# Exploring a minibinder against a Bacteroidota peroxiredoxin

The target is a peroxiredoxin from Bacteroidota, or possibly one domain of it.

Target sequence: MGGKAPNFTLNNVLGNPVSLRDIKQKYLLIDFWASWCRPCRRENKNLVNVYKKYKNKGFSIVSISLDEYSKKEDWIKAIKSDGLAWTQLSDLKGMESPVALLYRVAKLPQNFLVDADGIIIAKDLYETDLEKYLEKILYPQK

Starting binder sequence: QDYDDDFADDIEVYMKFMRALLRRIRRLASSGGGNREEIRIYLELLKEIFNKLLYLFKEAAANQ

Predicted complex (target, then binder):
């Protein structure tokens, strides 16, 4: 924590490349998940609510799926089913994803909160912890 | 429960990561590529996963 988030370039659902360094947000949550990961699907409900609340306040989410290519349709179906209306990326290489290894991802769900300078300022914020942390950093006079 | 403590799902995810890391280590070692630092990083991740698995089993036993 406190180190620079490693850059990556991954395709979105349309096959267009998206690089982390080109996403400009005051705060960005990098979320690792998979369509087959039941705990991830439960946290997706929380992420939808948090995104709706904070998307116009300098916060956004980039989700990276660890679905394999053979499960691409399941990945796309899960995005639609869960209402994930933010940037959705994957290399479709499953648990051997180079980006997952670069971030040392060892469980799912796993996330990293990054500030505007690209510094990881928090990790593993789930459920009410994510919203509490965002309130603290977005509204520090409270 | 509001917490995400589904024991079986957590174990499955950790097991998938362990298998992937072991495959990666085996490929690097057999390629002759001299990626000792990368292998060391993967071994450290395996250690972390193993410790998390032990914690989950200890926690499950304590809640019985």
């Amino acid at each position: 924590m406190g180190g620079k988030a490693p850059n990556f370039t991954l395709n979105n659902v349309l096959g267009n490349p998206v690089s982390l360094r080109d996403i400009k947000q005051k705060y960005l949550l990098i979320d690792f998940w998979a369509s087959w990961c039941r705990p991830c699907r439960r946290e997706n409900k929380n992420l939808v609510n948090v995104y709706k609340k904070y998307k116009n306040k300098g916060f956004s989410i980039v989700s990276i799926s660890l679905d394999e290519y053979s499960k691409k349709e399941d990945w796309i179906k899960a995005i639609k089913s869960d209402g994930l209306a933010w940037t959705q990326l994957s290399d479709l290489k499953g648990m051997e994803s180079p980006v997952a290894l670069l971030y040392r991802v060892a469980k799912l769900p796993q996330n990293f909160l990054v500030d505007a300078d690209g510094i990881i300022i928090a990790k593993d914020l789930y459920e009410t912890d994510l919203e509490k942390y965002l309130e603290k950093i977005l509204y520090p006079q409270k | 429960q509001d917490y995400d403590d589904d024991f079986a799902d957590d174990i499955e995810v950790y097991m998938k990561f362990m298998r992937a890391l072991l495959r990666r280590i085996r490929r690097l070692a057999s390629s002759g590529g001299g990626n000792r630092e990368e292998i060391r990083i993967y071994l450290e991740l395996l250690k972390e996963i193993f410790n998390k698995l032990l914690y989950l089993f200890k926690e499950a036993a304590a809640n019985q």

Every structure here, like every gain, loss or tie, is computed rather than measured.

## Trial 1

What happens when binder isoleucine 41 is changed to methionine? Ile41, on helix 2, only grazes target Arg104.

The design ranks about the same, so the starting sequence stays. Met41 makes equally scant contact, and a salt bridge gained between binder Glu48 and target Arg104 brings no evident benefit.

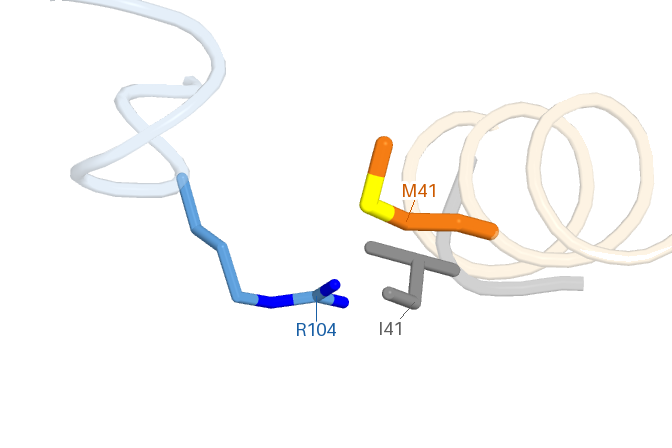
Isoleucine 41 to methionine, with the old side chain gray, the new one orange and target Arg104 blue. These views use one predicted model apiece and draw its polar contacts as dashes; the text goes by what most predictions agree on, which may be fewer bonds.

## Trial 2

How does the binder respond to mutating tyrosine 42 to arginine? This helix 2 tyrosine rests against target Leu101.

Predicted affinity rises sharply, making this the best design so far. Binder Arg42 keeps the Leu101 contact, and binder Glu38 joins it there. Meanwhile, binder Val13 and Lys16 lose touch with target Trp36 and Met95, respectively, and binder Arg24 loses its hydrogen bond to the target's Glu96 backbone. These changes do not readily explain so large a gain.

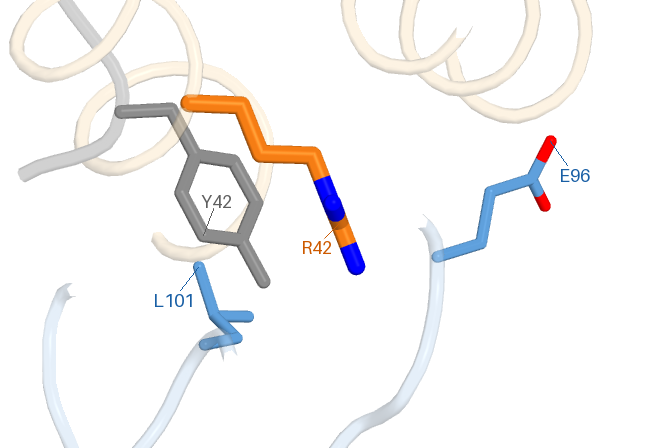
Tyrosine 42 to arginine, with target Glu96 and Leu101.

## Trial 3

What comes of changing binder lysine 16 to arginine? Lys16 lies on helix 1, against target Trp36.

Predicted affinity holds steady, and lysine stays. Arg16 also touches Trp36, binder Val13 regains that contact, and binder Arg42 hydrogen-bonds to the target's Glu96 backbone. Either long side chain can probably lie along the tryptophan ring.

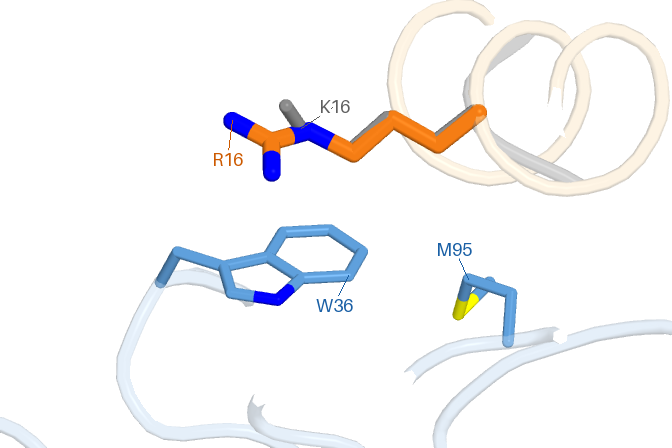
Lysine 16 to arginine, with target Trp36 and Met95.

## Trial 4

How does the binder mutation glutamate 48 to isoleucine fare? From helix 2, Glu48 just brushes target Ala106.

It ties with the best design so far and is set aside. Ile48 hardly reaches Ala106 either, so its hydrophobic surface probably goes unused. Binder Arg42 gains the hydrogen bond to the target's Glu96 backbone, while binder Phe17 loses target Leu66.

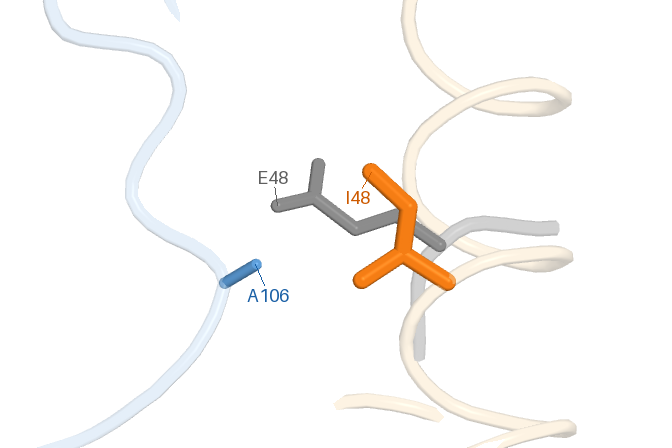
Glutamate 48 to isoleucine, with target Ala106.

## Trial 5

What if two binder mutations come together, isoleucine 41 to alanine and isoleucine 49 to leucine? Both sit on helix 2, where Ile41 now contacts target Leu101 and Arg104, and Ile49 meets target Ala106.

The pair ranks lower and is dropped. Ala41 keeps only Leu101, while Leu49 still meets Ala106. Binder Glu38 loses target Leu101, although binder Arg42 and Glu48 gain polar links to target Glu96 and Arg104, respectively. Thinner packing may be responsible, but neither mutation can be singled out.

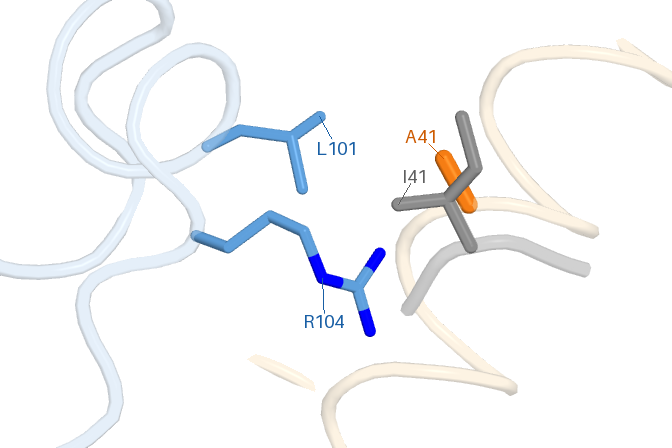
Isoleucine 41 to alanine, with target Leu101 and Arg104.

## Trial 6

What follows from changing binder leucine 45 to phenylalanine? Leu45, on helix 2, leans on target Arg104.

Predicted affinity falls steeply, so leucine remains. Phe45 touches target Leu101, Arg104, Val105 and Ala106, and helix 1 regains some contacts, but binder Glu38 loses Leu101 and binder Ile41 loses Arg104. The ring may crowd its neighbours away from the target: touching more residues need not mean fitting better.

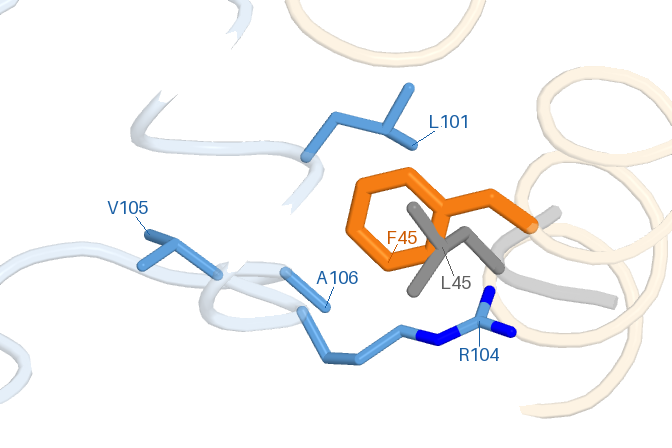
Leucine 45 to phenylalanine, with target Leu101, Arg104, Val105 and Ala106.

## Trial 7

Where does changing binder isoleucine 41 to threonine leave the design? Ile41 contacts target Leu101 and Arg104.

The ranking scarcely moves, and isoleucine is retained. Thr41 touches only Leu101, while binder Glu44 forms a salt bridge with target Arg104. With methionine also tolerated, position 41 seems fairly permissive.

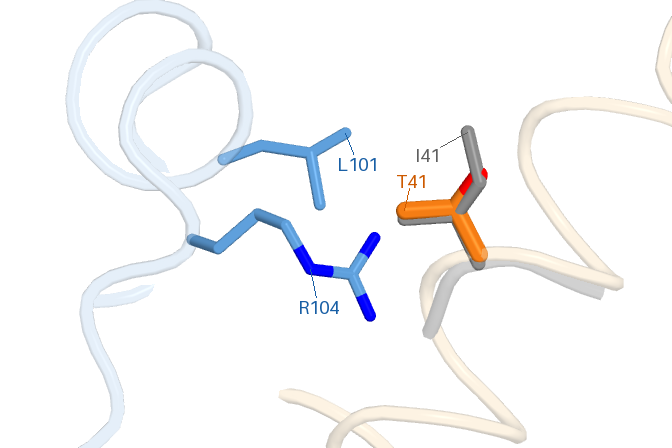
Isoleucine 41 to threonine, with target Leu101 and Arg104.

## Trial 8

What is the effect of mutating binder phenylalanine 17 to methionine? From helix 1, Phe17 contacts target Leu66, Met95 and the loop from Val105 to Leu108.

This design ranks higher and becomes the best so far. Met17 keeps all those partners except Leu66. Binder Val13 gains target Trp36 and Cys37, and binder Leu21 gains target Met95. A flexible hydrophobic chain may let the helix settle more snugly than a rigid ring does.

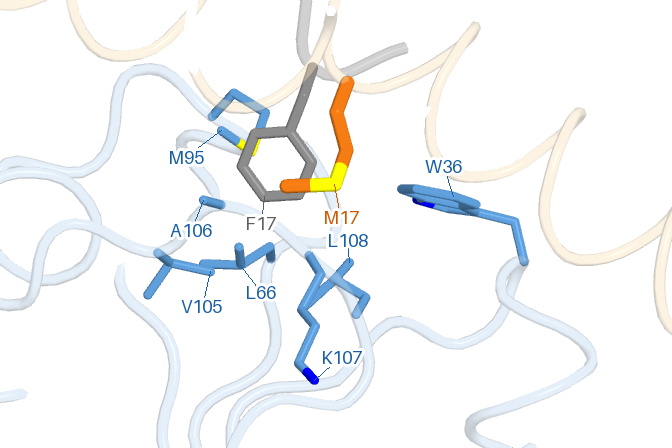
Phenylalanine 17 to methionine, with target Trp36, Leu66, Met95 and Val105 through Leu108.

## Trial 9

How does the binder take the mutation valine 13 to tryptophan? Val13, on helix 1, sits among target Trp36, Cys37, Pro39 and Leu108.

The variant ranks far worse and is discarded. It cannot be placed reliably on the target, so its contacts are unknown. Tryptophan is plausibly too bulky for the space valine occupies.

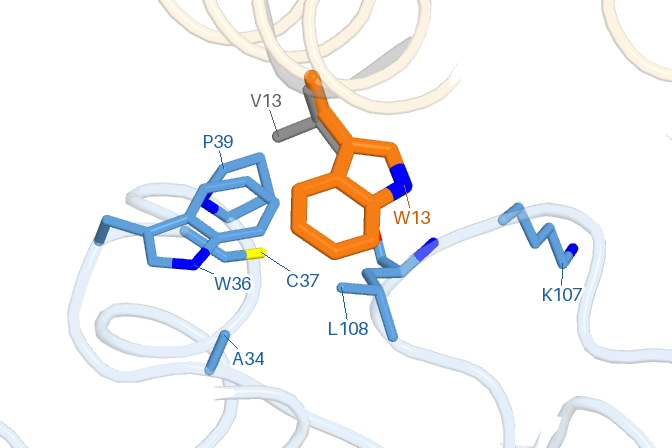
Valine 13 to tryptophan, overlaid on the earlier design's pose, with target Trp36, Cys37, Pro39 and Leu108.

## Trial 10

What about changing binder valine 13 to threonine? The valine's partners are again target Trp36, Cys37, Pro39 and Leu108.

A large fall in predicted affinity leaves valine in place. The binder shifts, and Thr13 loses Leu108 while hydrogen-bonding to the backbone of target Trp36 and Arg38. Salt bridges rearrange, and binder Asp9 and Tyr14 lose target Pro39 and Lys107, respectively. Threonine is about valine's size, which suggests that its hydroxyl suits this hydrophobic spot poorly.

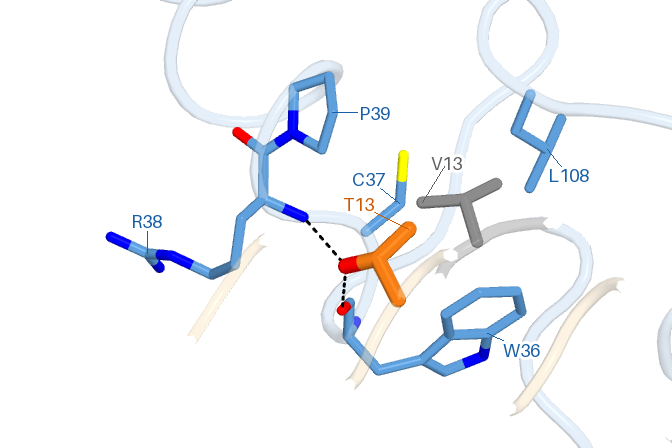
Valine 13 to threonine, with target Trp36 through Pro39 and Leu108.

## Trial 11

What does mutating binder leucine 21 to methionine do? On helix 1, Leu21 touches target Met95.

Predicted affinity is essentially unchanged, and the mutation is not kept. Met21 gives up Met95 and only skims target Val105, so the leucine's contact probably contributes little.

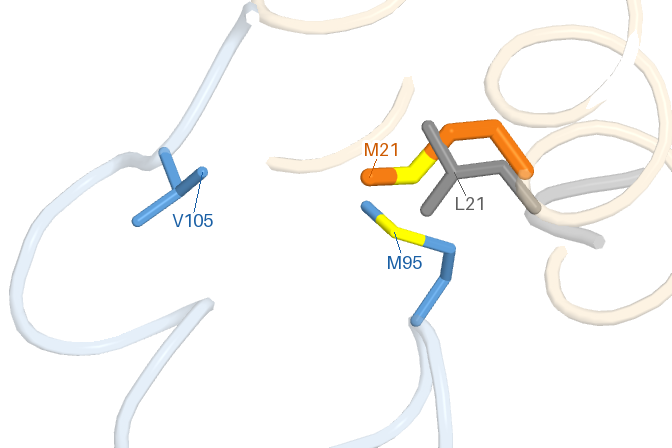
Leucine 21 to methionine, with target Met95 and Val105.

## Trial 12

How does the design fare on changing binder aspartate 6 to isoleucine? Asp6, on helix 1, forms a salt bridge with the target's Arg42.

The two versions rank about level, and aspartate stays. Ile6 finds no lasting partner on the target. The bridge seems dispensable, perhaps because water competes for both charges.

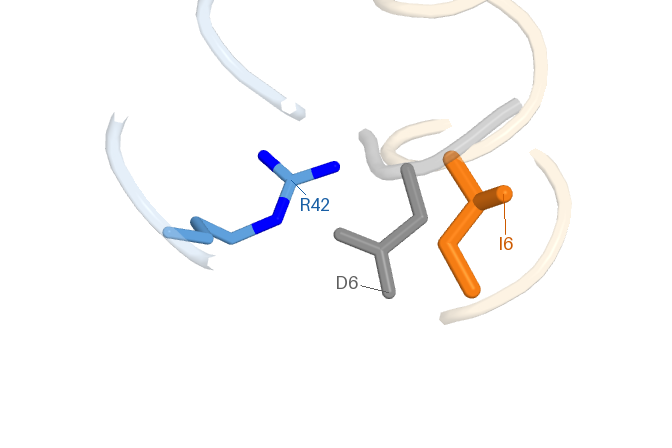
Aspartate 6 to isoleucine, with target Arg42.

## Trial 13

What results from changing binder arginine 27 to lysine? Arg27 reaches from helix 1 to form a salt bridge with target Glu96.

Little changes in predicted affinity, so arginine is retained. Lys27 makes the same bridge, suggesting that either positive side chain serves here.

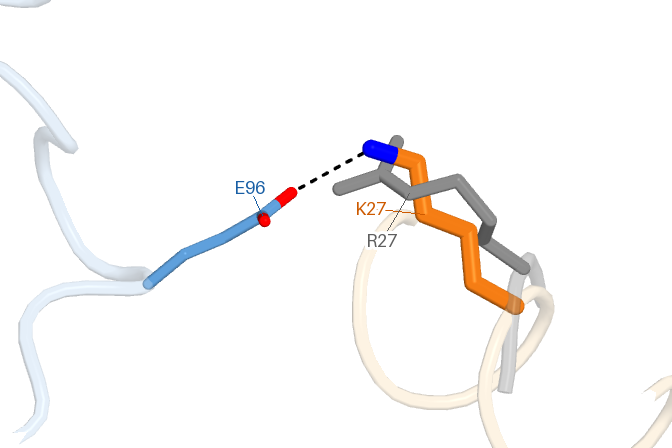
Arginine 27 to lysine, with target Glu96.

## Trial 14

What happens when the binder combines alanine 20 to glutamine with arginine 24 to lysine? On helix 1, Ala20 touches target Met95, while Arg24 lies against target Glu96 and forms a salt bridge with it.

Predicted affinity rises, and both mutations enter the best design so far. Gln20 contacts target Glu68 and Met95, hydrogen-bonding to Glu68 and the Met95 backbone. Lys24 touches Glu96 without the bridge, and binder Leu21 loses Met95. Glutamine's longer reach and amide group could account for the gain, but neither mutation is tested alone.

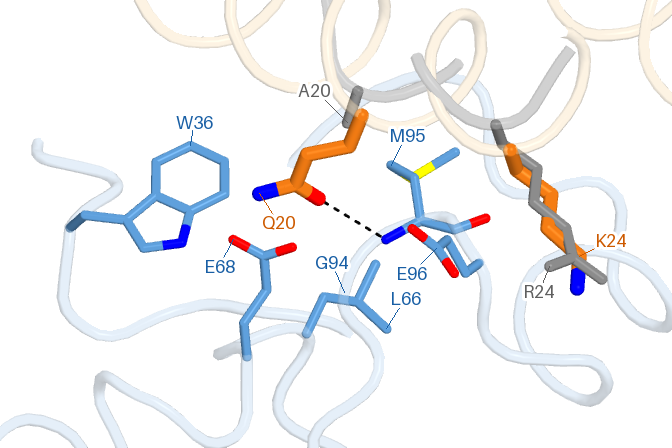
Alanine 20 to glutamine and arginine 24 to lysine, with target residues including Glu68, Met95 and Glu96.

## Trial 15

How does valine 13 to threonine play out in this updated binder? Val13 still contacts target Trp36, Cys37, Pro39 and Leu108.

It ranks far lower, and valine stays. Thr13 retains only Cys37. Binder Leu21 regains target Met95, but binder Arg42 loses its hydrogen bonds to the backbone of target Met95 and Glu96. The repeated result strengthens the inference that position 13 needs a nonpolar side chain.

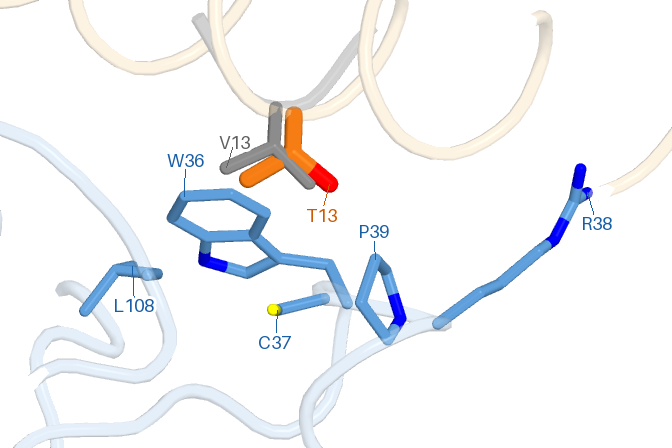
Valine 13 to threonine, with target Trp36, Cys37, Arg38, Pro39 and Leu108.

## Trial 16

What comes of mutating binder arginine 42 to lysine? This helix 2 arginine rests on target Leu101 and hydrogen-bonds to the backbone of target Met95 and Glu96.

Predicted affinity falls, so arginine is kept. Lys42 lacks those bonds and scarcely reaches Leu101, and binder Gln20 loses its hydrogen bond to target Glu68. Charge alone appears insufficient. Arginine's broad guanidinium group can donate hydrogen bonds in several directions, which may explain its advantage over both lysine and tyrosine.

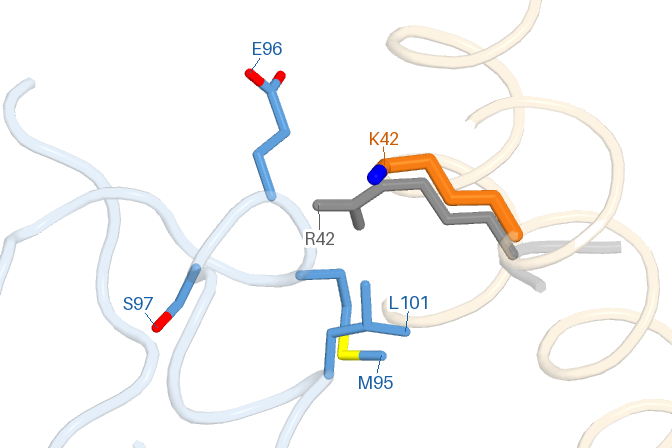
Binder arginine 42 to lysine, with target Met95, Glu96, Ser97 and Leu101.

## Trial 17

What does lysine 16 to arginine do in the present binder? Lys16 still lies against target Trp36.

The design ranks about the same, and lysine remains. Arg16 preserves the contact, again suggesting that the two are interchangeable here.

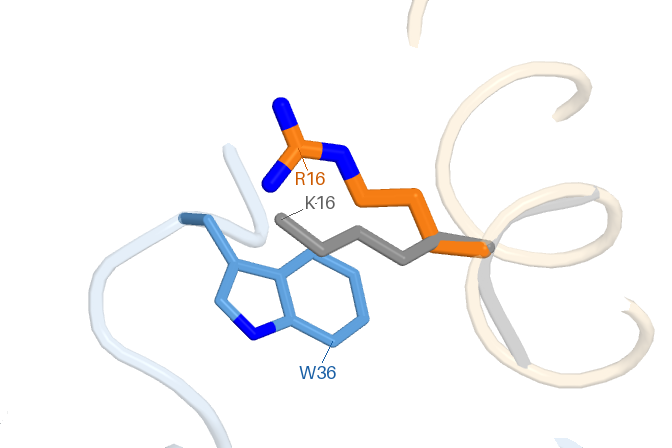
Lysine 16 to arginine, with target Trp36.

## The resulting design

The best design overall ranks far higher than the start. It carries phenylalanine 17 to methionine, alanine 20 to glutamine, arginine 24 to lysine and tyrosine 42 to arginine, and its interface is predicted with confidence.

Final binder sequence: QDYDDDFADDIEVYMKMMRQLLRKIRRLASSGGGNREEIRIRLELLKEIFNKLLYLFKEAAANQ

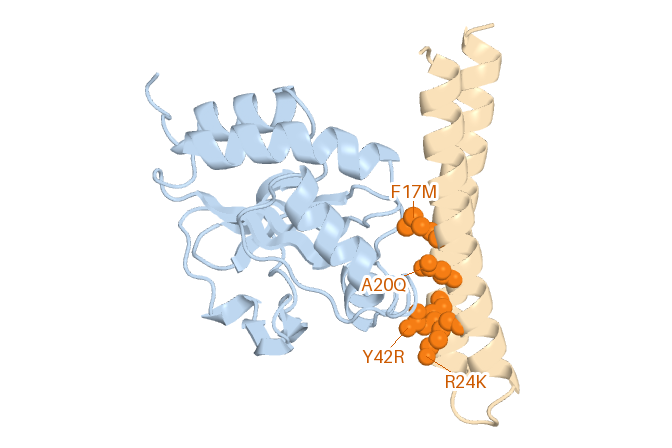
The whole final complex, with the target pale blue, the binder pale orange and side chains that differ from the start as orange spheres.

## What this target wants from a binder

On helix 1, the predictions favor a compact, nonpolar valine at position 13, among target Trp36, Cys37, Pro39 and Leu108, and a flexible methionine at 17, against target Met95 and Val105 through Leu108. Binder Gln20 and Lys24 are favored as a pair, facing target Glu68, Met95 and Glu96.

On helix 2, they favor arginine at position 42, which can hydrogen-bond to the target backbone at Met95 and Glu96, and a medium-sized leucine at 45, beside target Arg104 and Ala106.

Binder positions 6, 16, 21, 27, 41 and 48 tolerate the single mutations tried. Binder Asp9 forms modelled salt bridges with target Arg38 and Arg42, as binder Arg23 does with target Glu68 and Glu96, but their importance is untested.

To preserve predicted affinity, avoid large rings at binder positions 13 and 45, a polar side chain at 13, and lysine or tyrosine in place of arginine at 42.